# Side-chain replacements in a minibinder against CdpA

The surface covered by the binder, on the cyclic di-GMP phosphodiesterase CdpA from Variovorax sp., consisted of exposed strand edges and a neighboring, largely hydrophobic helical patch. The 68-residue minibinder paired its second and third strands with those edges and laid its helix across the patch. All structures and binding effects described here came from computation, not measurement.

Target sequence: MVRQLRLGGTVRLGLSISAQSARRDHWWASLMVLLRREPELAARLVVEIAGEPTLPDLESVRDFCLQLQLCGCRVAIKHFGGDSGNLAAAKVCRPDIIKLDPVFIRRAREDRFGRELLEEMLALCGSFAPSIVVDGIEREEDIRMALDAGAEWLQGCGIPAGAPLHEGTLARGPGGRA

Starting binder: LTRDGVTIDVDVEVIYRVDADRRVSDDREVIVVLTPRIRPDTDPDLAAEVIFDELRRQLRAGLARYGR

Backbone model:
């Protein structure tokens, strides 16, 4: 167990893949064999599906997500509600996590309608998944708006890296996004 | 991420949970998300092998260093 998680918290690994990669190929089949044998590892993996499913078969994506969930993994749908949509995937896959498109926090910056829309989208997404992530946090004020709208999970470059669990350590590698 | 002369760039993002005190929780519950960026000229089978090998290693290692 990692000592920076000494108080029983959960650190999970996420892997973001395109909808085109969300297929049961031999690489995923090999991984799923491992995950079935070691459920503690499976419980720590989150697979995020990004992009519009321009592929011909949402049923194939559904089967992929179901197989991961049966292994004990969590499945997330990215960019919900944006231009790419992903609504069909969210209906079919029963995701564990929905990540809102960054457009919603951006619109919340603009006016009261945008802030109300963010709140409504969080409530709507709660009908589809137990955990909702507000993506696109760029500023500290974004954090406040997201919290006021009821957010529980946040993502973005505006979140301080100096948190006690991550004081500077995350910043040592991935500063390129800022 | 590099293996056998193949370089795969990986974007790292962290998803933070907000605790009951309306603070960004940085002590317990995070998700470290890896997004591989595969160049179009990379052999897709070799890229998949590298990515899945690294995924297995990171899962077993407990991710302490990515919690940073």
């Amino acid at each position: 167990m990692v000592r920076q998680l000494r108080l029983g918290g959960t650190v999970r690994l996420g892997l973001s893949i395109s909808a085109q990669s969300a297929r049961r190929d031999h690489w995923w089949a090999s991984l799923m064999v491992l995950l079935r044998r070691e459920p503690e590892l499976a419980a720590r993996l989150v697979v995020e599906i990004a992009g519009e499913p321009t592929l011909p078969d949402l049923e194939s994506v559904r089967d992929f997500c179901l197989q991961l969930q049966l292994c004990g993994c969590r499945v997330a749908i990215k960019h919900f509600g944006g231009d790419s949509g992903n609504l069909a995937a969210a209906k079919v896959c029963r995701p564990d996590i929905i990540k809102l498109d960054p457009v919603f926090i951006r619109r919340a910056r603009e006016d009261r309608f945008g802030r109300e829309l963010l709140e409504e989208m969080l409530a709507l997404c709660g009908s589809f998944a137990p955990s909702i992530v507000v993506d696109g946090i760029e500023r500290e004020e974004d954090i406040r708006m997201a919290l006021d709208a009821g957010a529980e999970w946040l993502q973005g470059c505006g979140i301080p890296a100096g948190a006690p669990l991550h004081e500077g350590t995350l910043a040592r590698g991935p500063g390129g996004r800022a | 991420l590099t293996r056998d002369g193949v370089t795969i760039d990986v974007d790292v993002e962290v998803i933070y949970r907000v605790d009951a005190d309306r603070r960004v929780s940085d002590d317990r519950e995070v998700i470290v998300v890896l997004t591989p960026r595969i160049r179009p000229d990379t052999d897709p089978d070799l890229a998949a092998e590298v990515i899945f090998d690294e995924l297995r290693r990171q899962l077993r290692a407990g991710l302490a260093r990515y919690g940073r």

Each step made one or two replacements in the parent, the best binder design up to that point.

## Step 1: T35R

The T35R variant was predicted to engage the target about as strongly as the parent and was not kept. On the third strand, arginine preserved threonine's contact with target S16 but brought a positive charge near target K78, an unsuitable partner.

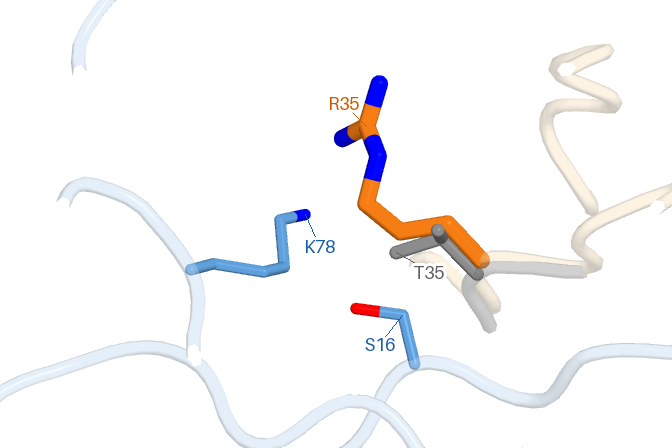
T35R, with the old side chain gray, the new one orange, and target S16 and K78 blue. These views use one predicted model apiece and draw its polar contacts as dashes; the text goes by what most predictions agree on, which may be fewer bonds.

## Step 2: D26P

Checked in silico, D26P looked like a wash. The loop aspartate had no stable contact, whereas proline rested against target G162 in a shifted pose. The parent stayed.

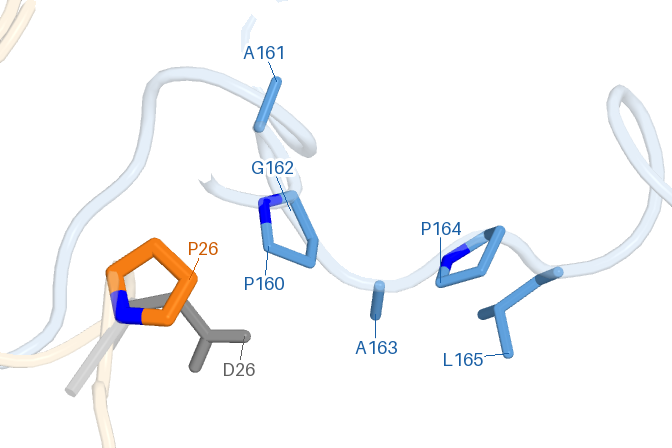
D26P beside the target stretch from P160 to L165.

## Step 3: R22E and A64Y

Predicted binding after R22E and A64Y was on par with the parent's, and neither was kept. Loop residue 22 lost most of its contact with target L147. In the helix, alanine had grazed target V2 and Q4, while tyrosine found no lasting partner. As the binder moved, its V32 met target L165 and its R56 hydrogen-bonded to target S30.

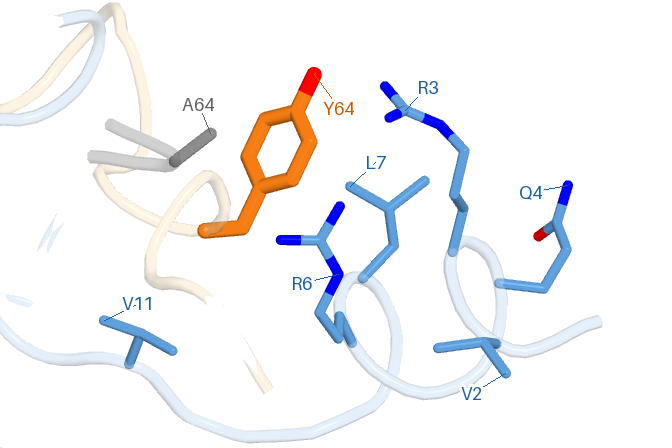
A64Y with target V2, Q4, L7 and V11.

## Step 4: V30Y and Q58N

V30Y with Q58N amounted to a neutral change in predicted binding and was set aside. Binder V30 had paired its backbone with target T10 and R12 and leaned on V11, while Q58 in the binder helix had brushed target L13 and R44. The variant could not be placed reliably, leaving its contacts unknown.

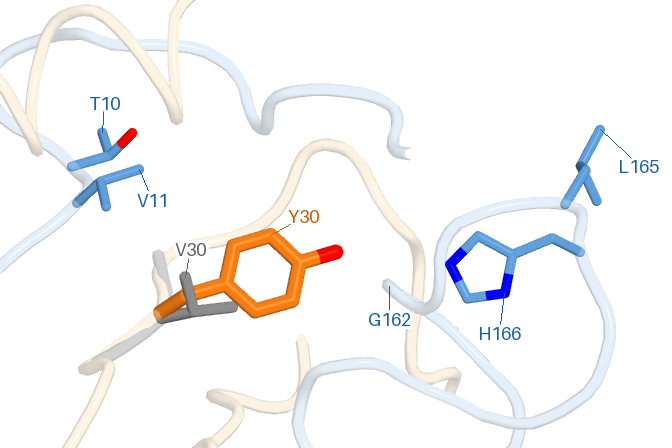
V30Y with target T10, V11 and L165.

## Step 5: I15Y

Computationally, the binder carrying I15Y bound unfavorably compared with the parent. The second-strand isoleucine had nestled among target K99, V133, W153 and Q155. Tyrosine may have been too bulky there, although its pose was too uncertain to confirm this.

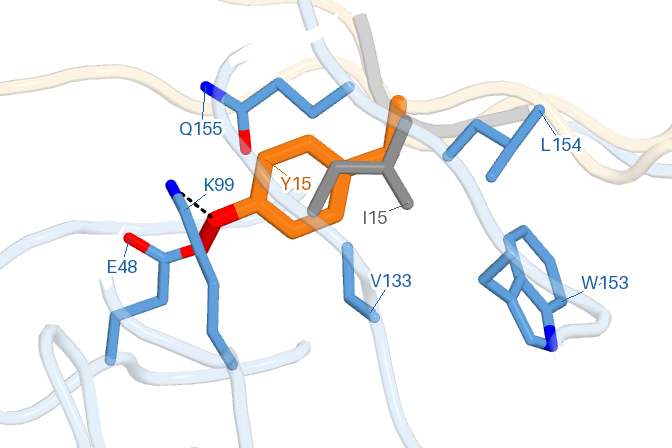
I15Y among target K99, V133, W153 and Q155.

## Step 6: D11Y

The D11Y variant was predicted to engage the target far more strongly than the parent and took its place. Neither residue at this second-strand position held a steady target contact, so direct contacts did not explain the gain. In the shifted pose, binder E13 traded its hydrogen bond to target Q155 for a salt bridge with K99, near the like-charged E48. Binder R22 and I31 let go of target L147 and V46, respectively.

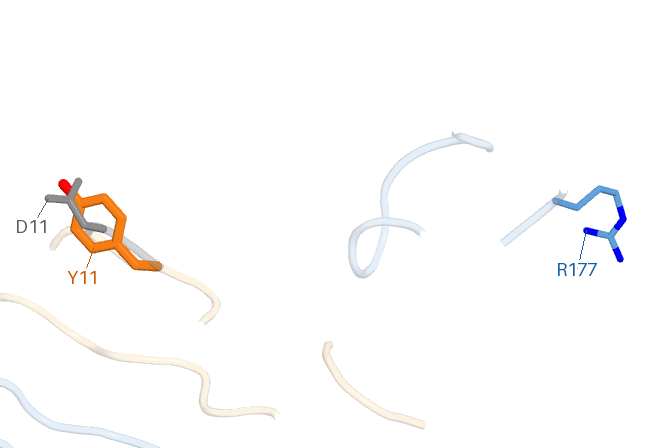
D11Y with target R177.

## Step 7: E13D

In silico, E13D looked like a large downgrade. One carbon shorter, this second-strand side chain still touched target Q155 but no longer bridged to K99. The binder also shifted, and its E29 lost a salt bridge with target R12 and packing against W153. New contacts with target W153 and L45, from binder I31 and L59, apparently did not compensate.

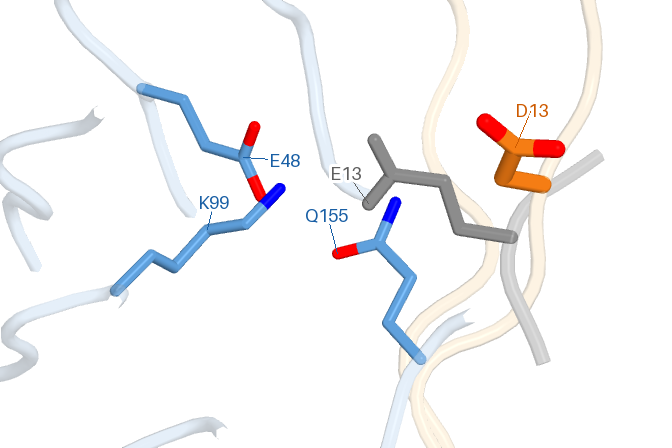
E13D with target E48, K99 and Q155.

## Step 8: V30T

Modelled binding after V30T was far worse than the parent's. Valine had sat against target V11 while its backbone bonded to R12. Threonine has a similar shape but swaps a methyl for a hydroxyl, so polarity close to the paired strands may have been costly. No dependable pose emerged to show this.

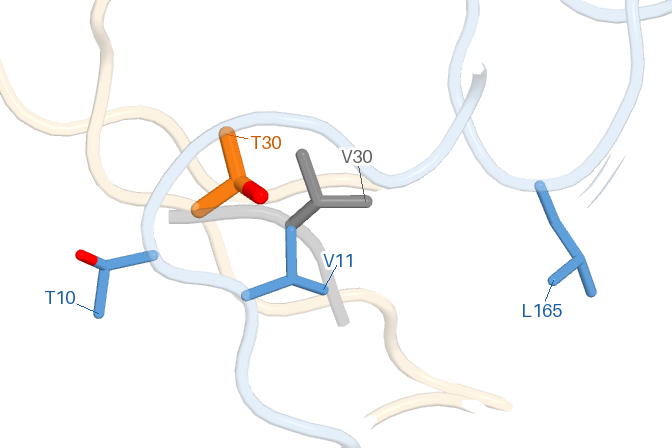
V30T with target T10, V11 and L165.

## Step 9: L34W

L34W was best read as a major downgrade to predicted binding. Like leucine, tryptophan on the third strand lay against target L13 and made backbone hydrogen bonds with G14 and S16. Only the contact between binder Q58 and target L13 disappeared, which hardly explained so large a drop.

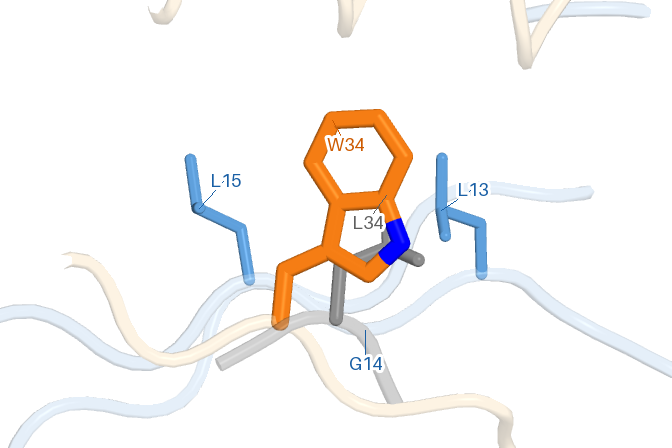
L34W with target L13, G14 and L15.

## Step 10: L59F

By computation, the binder carrying L59F bound favorably compared with the parent and was carried forward. Leucine in the helix had touched only target L13, whereas phenylalanine also reached E40, L41 and R44. The ring plausibly filled this patch of leucines and long side-chain stems more fully.

The pose moved too, bringing binder I38 and P44 onto target W27 and giving binder D45 a hydrogen bond to target S30. Binder V30, L34 and T35 gave up packing against target V11, L13 and S16, respectively.

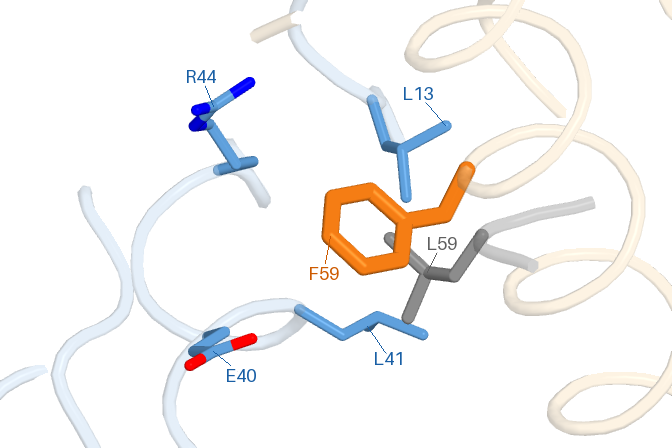
L59F, with the old binder laid onto the new pose, beside target L13, E40, L41 and R44.

## Step 11: I15L

The I15L variant was expected to engage the target about as strongly as the parent and was not adopted. Leucine kept contact with target W153 and Q155 but lost V133, and binder R68 lost a backbone hydrogen bond to target R44. Set beside I15Y, this suggested a preference for medium-sized aliphatic side chains.

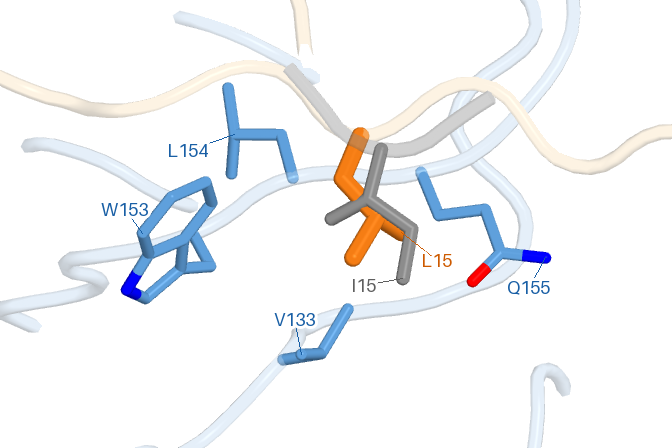
I15L with target V133, W153, L154 and Q155.

## Step 12: E13D

Checked in silico on the parent that now carried F59, E13D looked like a severe downgrade. Aspartate again lost the salt bridge with target K99, this time hydrogen-bonding to Q155. The binder shifted, gaining packing at target L147, T10 and W153, while its F59 left target E40 and its R68 lost the bond to target R44.

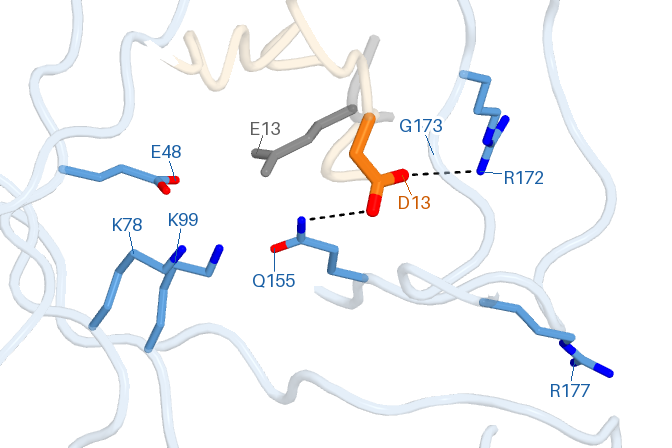
E13D with target E48, K78, K99 and Q155.

## Step 13: V30I and I31W

Computed binding after V30I and I31W was better than the parent's, and both third-strand replacements were kept. Binder I31 had touched target R12 and L13, whereas tryptophan spread across R12, V46, E48, I97 and K99. Binder residue 30 lost contact with target L165 but added backbone pairing with T10 to that with R12. Binder E13 also regained its hydrogen bond to target Q155. The broad indole seemed suited to this mixed aliphatic and charged surface, but neither replacement was tried alone, so the credit belonged to the pair.

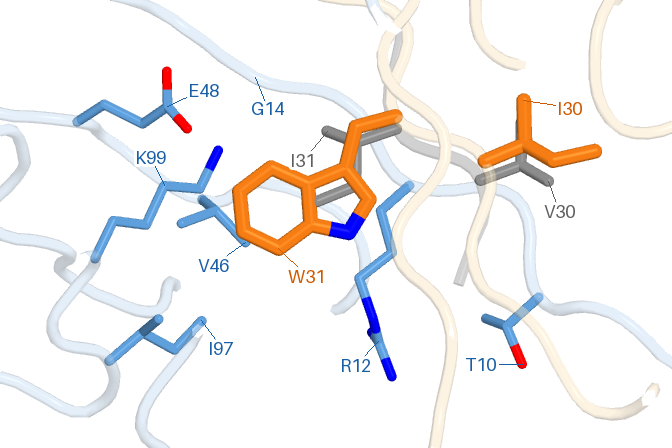
V30I and I31W with target T10, R12, V46, E48, I97 and K99.

## Step 14: L34F

L34F counted as a downgrade to modelled binding. The backbone bonds to target G14 and S16 survived, but the binder moved: its F59 lost target L13, while its R56 gained target L41. Together with L34W, this suggested that an aromatic ring here disturbed how the binder helix settled near target L13.

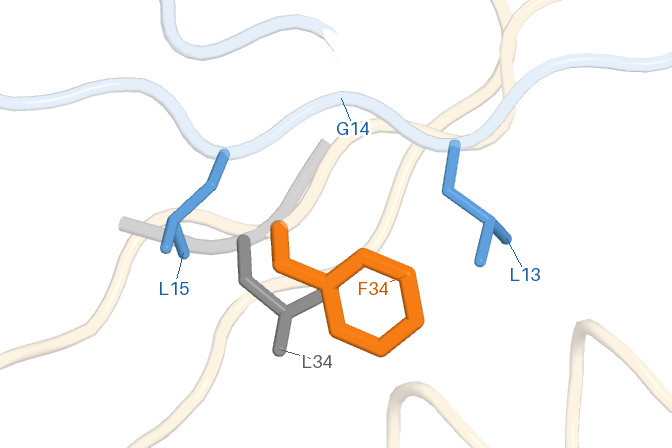
L34F with target L13, G14 and L15.

## Step 15: D45S

Computationally, the binder carrying D45S bound comparably to the parent, which stayed. Both residues at this helix position hydrogen-bonded to target S30, so the negative charge appeared dispensable.

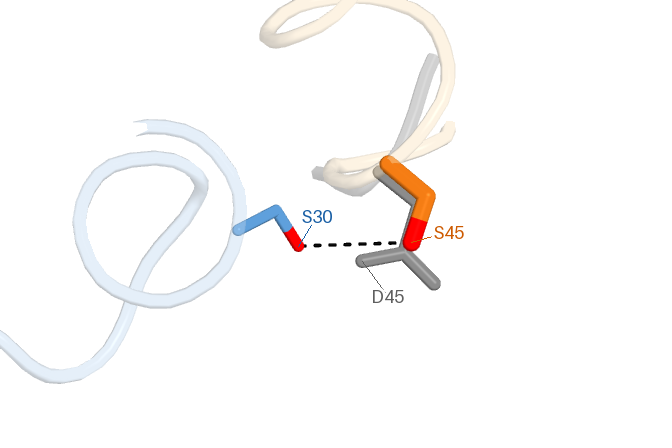
D45S with target S30.

## Step 16: D26S and L63I

The variant with D26S and L63I was predicted to engage the target about as strongly as the parent, and neither replacement was retained. Loop residue 26 lost a glancing contact with target L5. Helix residue 63, previously just within reach of target R44, settled against V11, a reasonable hydrophobic match that gave the pair no evident advantage.

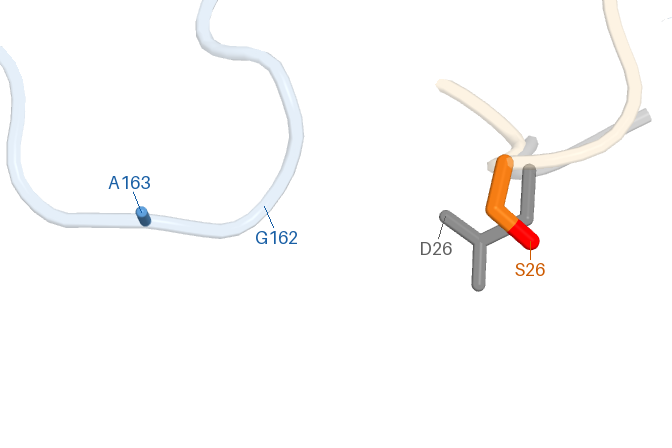
D26S with target G162 and A163.

## Step 17: E13R

Examined in silico, E13R looked like a wash and was not kept. Arginine gave up the salt bridge with target K99 and only skimmed Q155, while binder I30 picked up target G9. Removing the negative charge near target E48 may have offset the losses. The salt bridge thus appeared nonessential, and its loss alone was an incomplete explanation for E13D.

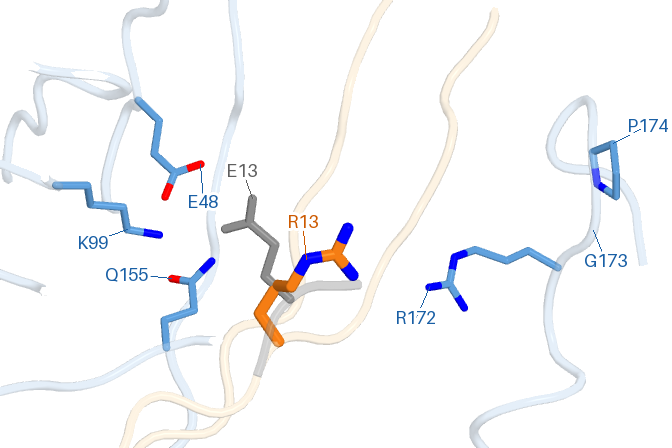
E13R with target E48, K99, Q155 and R172.

## The design with D11Y, V30I, I31W and L59F

The best design overall carried these four replacements. It was predicted to bind far better than the starting binder, and its interface was modelled with confidence.

Final binder: LTRDGVTIDVYVEVIYRVDADRRVSDDREIWVVLTPRIRPDTDPDLAAEVIFDELRRQFRAGLARYGR

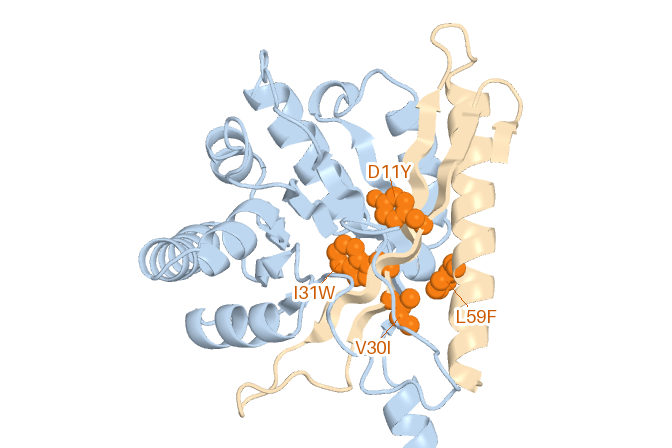
The whole final complex, with the target pale blue, the binder pale orange, and the D11Y, V30I, I31W and L59F side chains as orange spheres.

## What this target wanted from a binder

The predictions favored backbone pairing along two target edges: binder residues 28, 30, 32 and 34 with target T10 through S16, and binder Y16 and V18 with target L154 and E152. On that framework, they preferred isoleucine or leucine at binder position 15, leucine at 34, and isoleucine at 30 together with tryptophan at 31. Tyrosine at binder position 11 gave the largest predicted gain, though it made no steady contact.

In the helix, the predictions favored phenylalanine at binder position 59, against target L13, L41 and R44. Binder I51, F52 and L55 extended the hydrophobic face, and binder R56 formed a salt bridge with target E38, but these four were never varied.

The binder replacements to avoid, by prediction, were tyrosine at 15, large aromatics at 34, threonine at 30 and aspartate at 13, where the longer glutamate and arginine both served. Variants that merely added a peripheral contact, as at binder positions 26 and 63, brought no predicted benefit.